Shaping a minibinder against a VapC family toxin

A glutamate stands out on one helix of the target, a bacterial VapC family toxin from a type II toxin-antitoxin system, with basic and hydroxyl-bearing side chains of the starting minibinder gathered around it. Further along that helix lie more glutamates, a run of leucines, an arginine and a glutamine.

Target sequence: MDSAVVLDSFAIIAHLEGEERGAKVTALLRRAQSGKLTAYMSVINLGEVYYITARERGGEKAEETLLLLRQLPIKIINADMELTVSAAIFKAKHPIAYADCFAAALSKSKGIPLVTGHPEFKRLEDEVKIMWI

Starting binder, 90 residues: NSLFDDDDDEDDEEFDEKVKEILLKNLKEVYPDVDSEVVDKFYKRYRGVLRRVMRRELEEAKKKGEKIDLLSIDNLIAIIRLFKRFLKSN

Here is the predicted structure of the unmutated complex.
Amino acid sequence: MDSAVVLDSFAIIAHLEGEERGAKVTALLRRAQSGKLTAYMSVINLGEVYYITARERGGEKAEETLLLLRQLPIKIINADMELTVSAAIFKAKHPIAYADCFAAALSKSKGIPLVTGHPEFKRLEDEVKIMWI
Amino acid sequence: NSLFDDDDDEDDEEFDEKVKEILLKNLKEVYPDVDSEVVDKFYKRYRGVLRRVMRRELEEAKKKGEKIDLLSIDNLIAIIRLFKRFLKSN
Repeated sequence: MDSAVVLDSFAIIAHLEGEERGAKVTALLRRAQSGKLTAYMSVINLGEVYYITARERGGEKAEETLLLLRQLPIKIINADMELTVSAAIFKAKHPIAYADCFAAALSKSKGIPLVTGHPEFKRLEDEVKIMWI
Repeated sequence: NSLFDDDDDEDDEEFDEKVKEILLKNLKEVYPDVDSEVVDKFYKRYRGVLRRVMRRELEEAKKKGEKIDLLSIDNLIAIIRLFKRFLKSN
């Protein structure tokens, strides 16, 4: 019925910075804006966008980026105990960043693809459907 | 991204003034000494994102038949955080 995806920080940053591979994310967000798709993002990955931006471009830019991200047609999902344990299981099995484990766990819990270009997710292709950008 | 960037180029002075009016009202609740001159500078620097916020607030208010007097708490918090940084850099 309805298409749905999970976006990680890699995907969102690619979109926000106008990168060529962010064009796929932009197209997905247009579909989400029109109601043809539901886009999700873990609150952990939102925090990742914030701190990466703050580190690279400063606190004022991070706050502007957070405000902009909040206007995108994305459902931000809080990390409850069930999701956190799911992410921890991924972390225990794979040498990937904890924040990436939350994106994977969210994708798995909802049975929908994860949109990313982060190469670490090649390790998870057997467990999580990946929409590469 | 053309979807989100198009609003930055609109020449709608009436809407700009409405956004600044609402910003001043909401920011004075936290910064009693803020005036229209400071708000004008802040708005000019972040016009695109602030217009985007206001269009979404207006859209939600229309759905509910409500006036836009106060921003939603989440957007207000985010704007206050940005404004705090803006004051430090100026």

Every verdict on binding here, like every structure, comes from computation rather than measurement. Mutations are always in the binder, and each variant is made from and compared with the current lead, initially the starting design.

Does predicted binding survive R45K intact?

Result: Yes, and it improves. On binder helix 2, lysine keeps the salt bridge that arginine makes with target E60, the glutamate introduced above. Elsewhere, binder R56 loses a hydrogen bond to target Q71. These contacts do not explain the gain. R45K is carried forward.

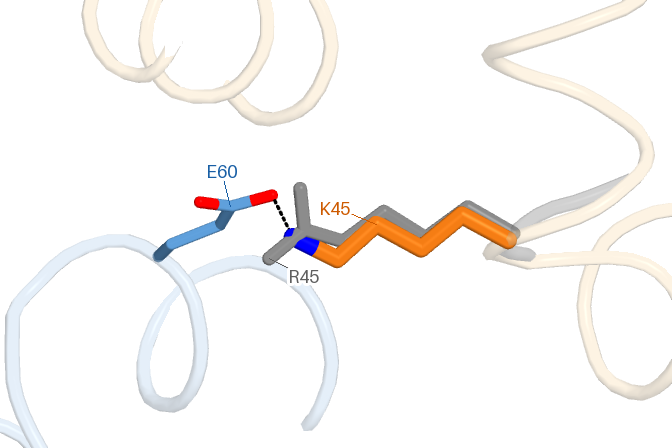
R45K beside target E60, with the old side chain gray, the new one orange and the target residue blue. Dashes in these pictures mark polar contacts in a single prediction; the text goes by what most predictions agree on, which may be fewer bonds.

Does I79W reduce the binder's predicted affinity for the target?

Result: Yes, it seems to fall sharply. I79, on binder helix 3, rests against target L67, and with tryptophan there the binder cannot be placed reliably. The bulky ring probably overfills a snug hydrophobic contact.

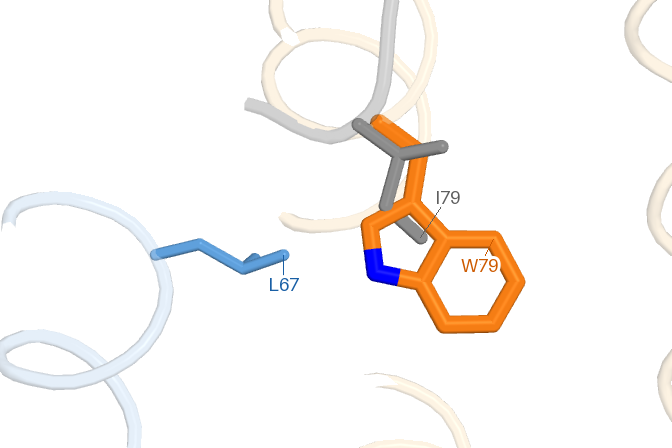
I79W laid onto the earlier design's pose, with target L67.

Is modelled binding gained or reduced with F86M?

Result: Greatly reduced. F86, on helix 3, only grazes target E60, yet methionine leaves the binding arrangement uncertain. So slight a contact hardly explains this; the ring may instead support the binder's own fold.

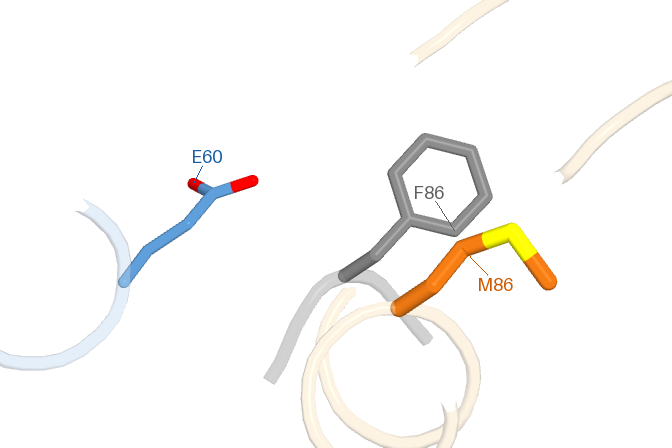
F86M near target E60.

Which tag fits the prediction for R81M: better, worse or tie?

Result: Worse, by far. From helix 3, R81 hydrogen-bonds to target Y50 and lies against target E63, forming a salt bridge. Methionine can supply neither polar interaction, which plausibly explains why no dependable complex emerges.

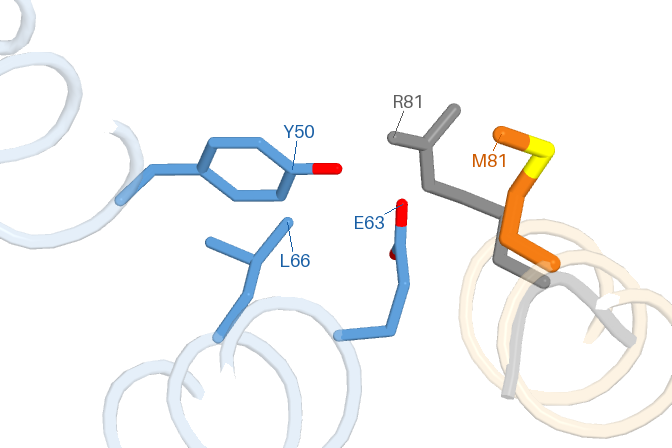
R81M with target Y50, E63 and L66.

Does computed binding come through F86Y intact?

Result: Yes, about unchanged. Tyrosine brushes target E60 just as phenylalanine does. Set beside the methionine variant, this suggests that the aromatic ring matters and the hydroxyl adds little. The current lead keeps F86.

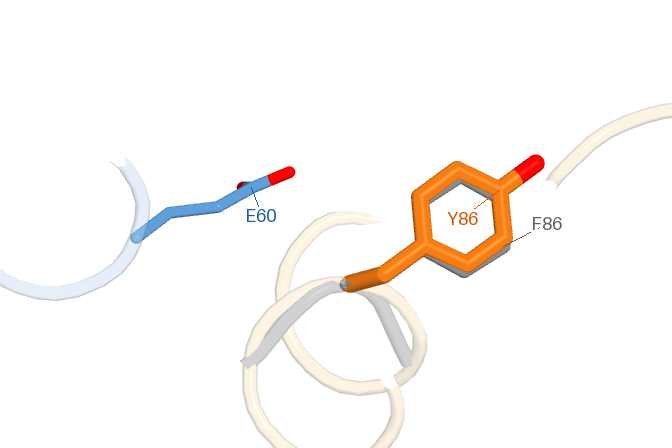
F86Y near target E60.

Does R56N lower the expected affinity?

Result: No, it seems to increase. R56, on helix 2, leans on target Q71 and hydrogen-bonds to the backbone of target R70 and Q71. Asparagine bonds to the Q71 side chain instead. A short, neutral amide may suit this spot because it pairs with glutamine without bringing positive charge near R70. R56N joins R45K in the current lead.

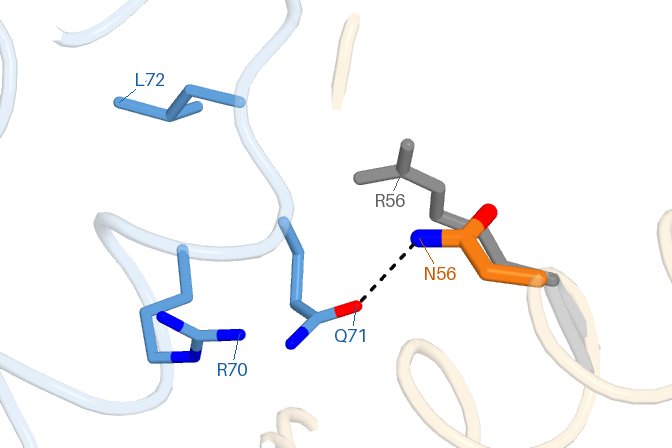
R56N with target R70, Q71 and L72.

Is predicted binding gained or reduced with N1S+R52I?

Result: Reduced, by a wide margin. N1, in the binder's opening loop, skims target H15, whereas serine has no lasting contact. On helix 2, isoleucine still meets target Q71 as R52 does, though a branched hydrocarbon may be a poorer neighbor for that polar residue. The effects of the two mutations cannot be separated.

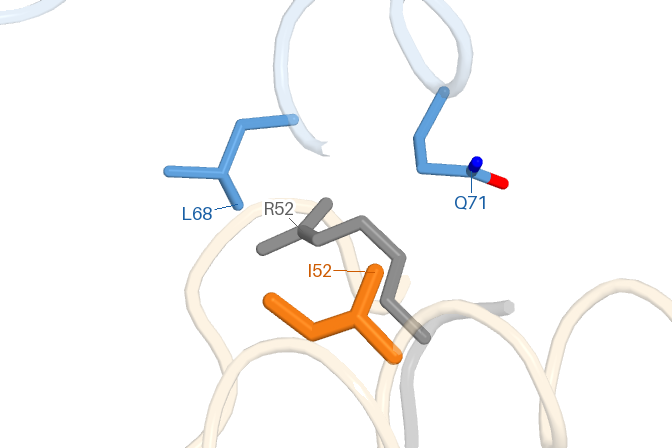
R52I with target L68 and Q71.

Is R85K predicted to be better, worse or a tie?

Result: A tie. R85, on helix 3, lies over target G59 and E60. Lysine does the same and also reaches target E63. Either long, basic side chain appears to suit this acidic patch, and the current lead retains arginine.

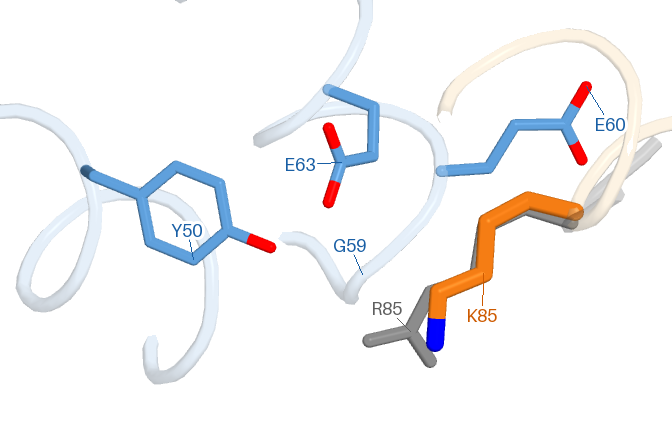
R85K with target Y50, G59, E60 and E63.

Does modelled binding survive L82M intact?

Result: No, it weakens greatly. L82, on helix 3, nestles among target E60, E63 and E64, while methionine contacts E63 and L67. Binder V49 gains contact with target E64, but binder Y46 loses its hydrogen bond and packing with E60, and binder I79 parts from L67. Leucine's branched shape seems to hold the neighboring contacts in register.

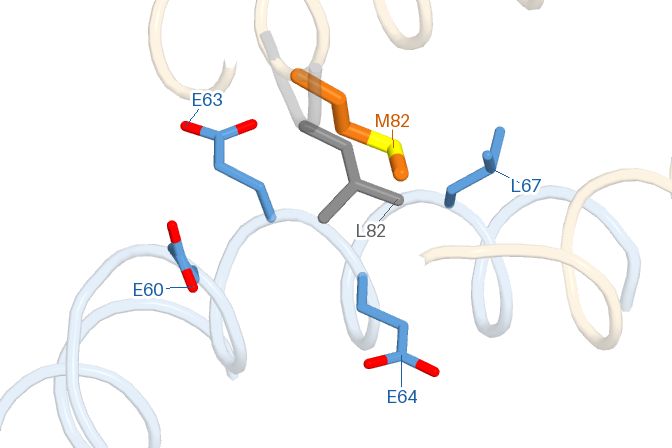
L82M with target E60, E63, E64 and L67.

Does Y46H+D74Y reduce the computed affinity?

Result: No, it seems steady. On helix 2, histidine preserves tyrosine's packing against target E60 and E64 and its hydrogen bond to E60, and adds a bond to E64. Binder K45 also settles against E60. On helix 3, the new tyrosine touches target R70 but lacks aspartate's salt bridge. A gain and a loss may be cancelling, and the current lead stays as it is.

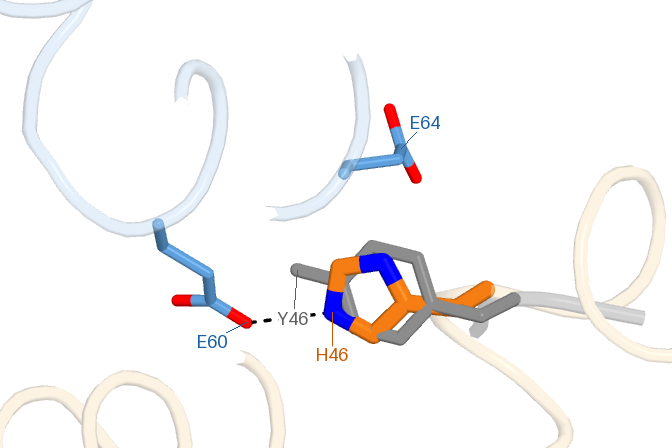
Y46H with target E60 and E64.

Is expected binding gained or reduced with D74E?

Result: Neither; it is about the same. Glutamate remains against target R70 but no longer forms the salt bridge. That bridge therefore looks dispensable, at least while the side chain stays acidic. The current lead keeps D74.

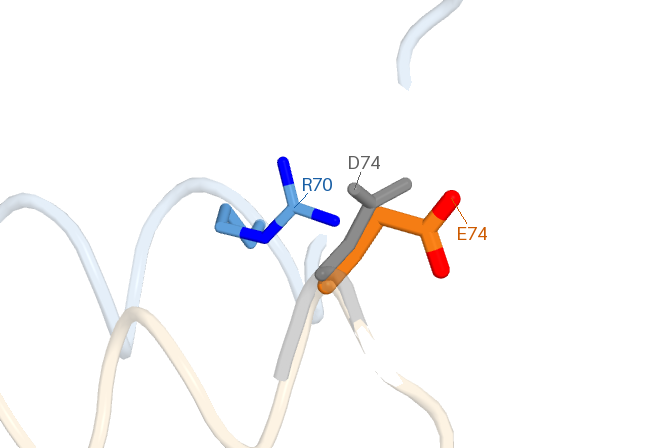
D74E beside target R70.

How does the prediction rate N75D+R85K: better, worse or tie?

Result: Much worse. In the current lead, N75 on helix 3 hydrogen-bonds to target Q71 and R85 covers target G59 and E60; the variant finds no convincing placement. Since R85K alone ties, N75D is the likely cause. Aspartate cannot donate a side-chain hydrogen bond as asparagine can, and its charge may be costly to bury.

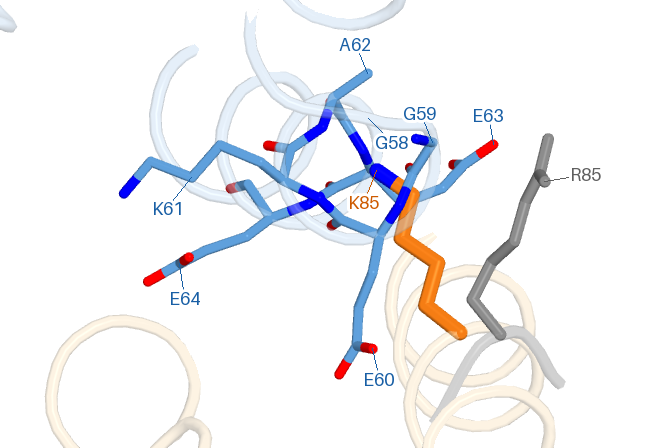
R85K laid onto the earlier design's pose, with target residues G58 through E64.

Does predicted binding stay intact with D74Y alone?

Result: No, it weakens severely. Tyrosine keeps contact with target R70 and gives up the salt bridge. Glutamate loses that bridge harmlessly, so the missing negative charge or the ring's bulk is the likelier problem. The earlier tie for Y46H+D74Y now suggests that histidine compensates for this mutation.

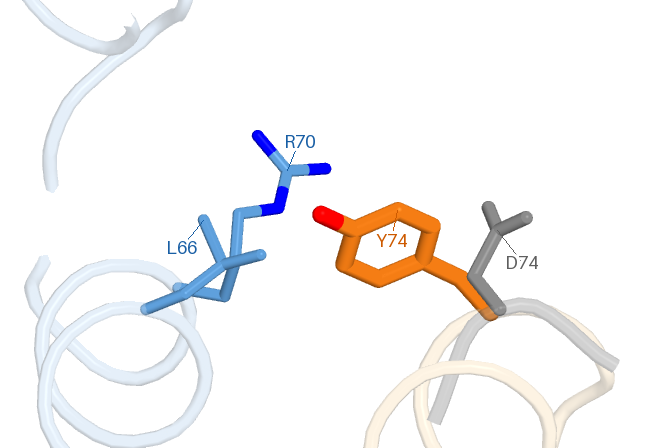
D74Y with target L66 and R70.

Does F86M reduce modelled affinity now that the current lead carries R56N?

Result: Yes, it seems to decrease, though less drastically than before. This time methionine can be placed, and it makes the same glancing contact with target E60 as phenylalanine. The interface offers no explanation, which again hints at a structural role for the ring.

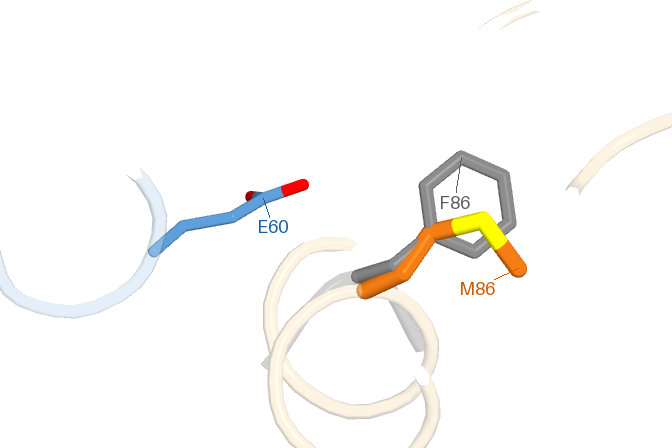
F86M beside target E60.

Is computed binding gained or reduced with F4L+D74Y?

Result: Heavily reduced. F4, in the opening loop, sits against target H15 and L72. Leucine moves to target L29 and R30, with a backbone hydrogen bond to R30. Binder L3 loses target L29, binder R52 loses target Q71, and Y74 trades aspartate's packing and salt bridge for a faint touch on target R70. D74Y alone is already very costly, so the effect of F4L remains unclear.

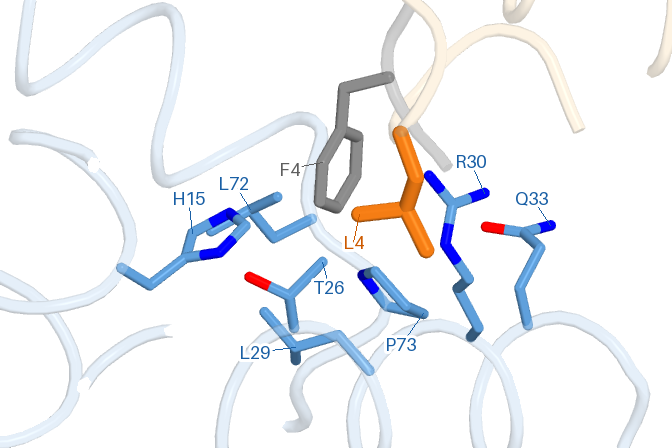
F4L with target H15, T26, L29, R30, Q33, L72 and P73.

Which tag fits the prediction for Y46H+S72D: better, worse or tie?

Result: Better. Histidine again hydrogen-bonds to both target E60 and E64, where tyrosine bonds only to E60. S72, in the loop before helix 3, has no stable target contact, but aspartate there forms a salt bridge with target R70. Binder N75 gains a hydrogen bond to R70, while binder K45 and F4 gain packing against target E60 and Q33, respectively. Both mutations plausibly help, but neither is tested alone. Both are carried forward.

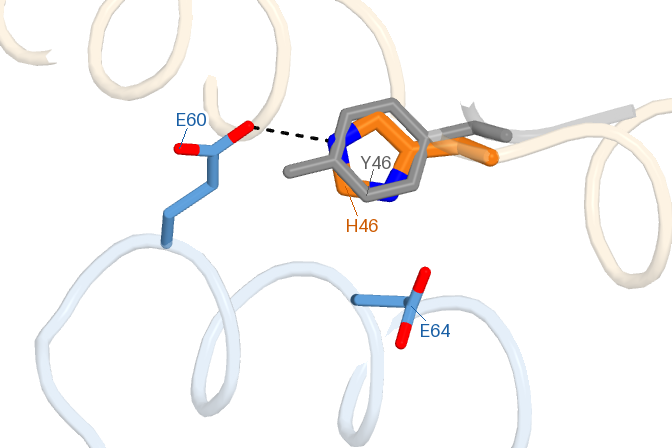
Y46H beside target E60 and E64.

The best design overall is R45K+Y46H+R56N+S72D. It is predicted to bind far better than the starting design, and its interface is modelled with confidence.

Final binder: NSLFDDDDDEDDEEFDEKVKEILLKNLKEVYPDVDSEVVDKFYKKHRGVLRRVMRNELEEAKKKGEKIDLLDIDNLIAIIRLFKRFLKSN

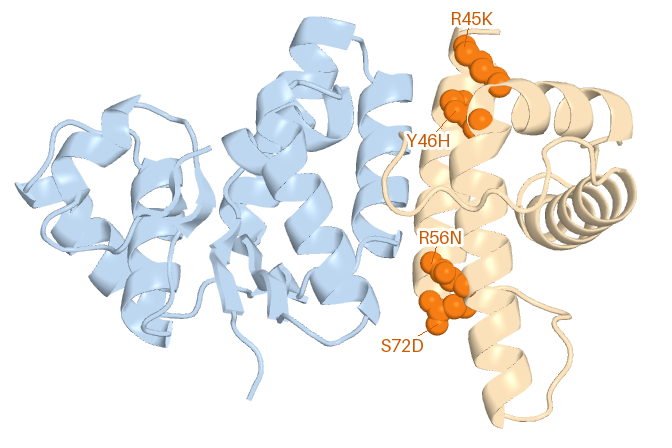
The final complex, with the target pale blue, the binder pale orange and the side chains that differ from the start as orange spheres.

The predictions favor a binder whose helices 2 and 3 follow the changing chemistry of the target helix. Against target E60, E63 and E64, they favor lysine at binder position 45, arginine at 81, either of these at 85, leucine at 82 and probably histidine at 46. Over target L67 and L68, the modelled interface uses compact hydrophobic side chains, binder V49, V53, A78 and I79. Around target R70 and Q71, the preference is for neutral amides at binder positions 56 and 75, an acid at 74 and probably another at 72. Position 86 fares best with an aromatic ring, despite its modest contact with the target.

The predictions disfavor tryptophan at binder position 79, methionine at 81, 82 or 86, tyrosine at 74 without a compensating mutation, the N1S+R52I pair and, most likely, an acid at 75.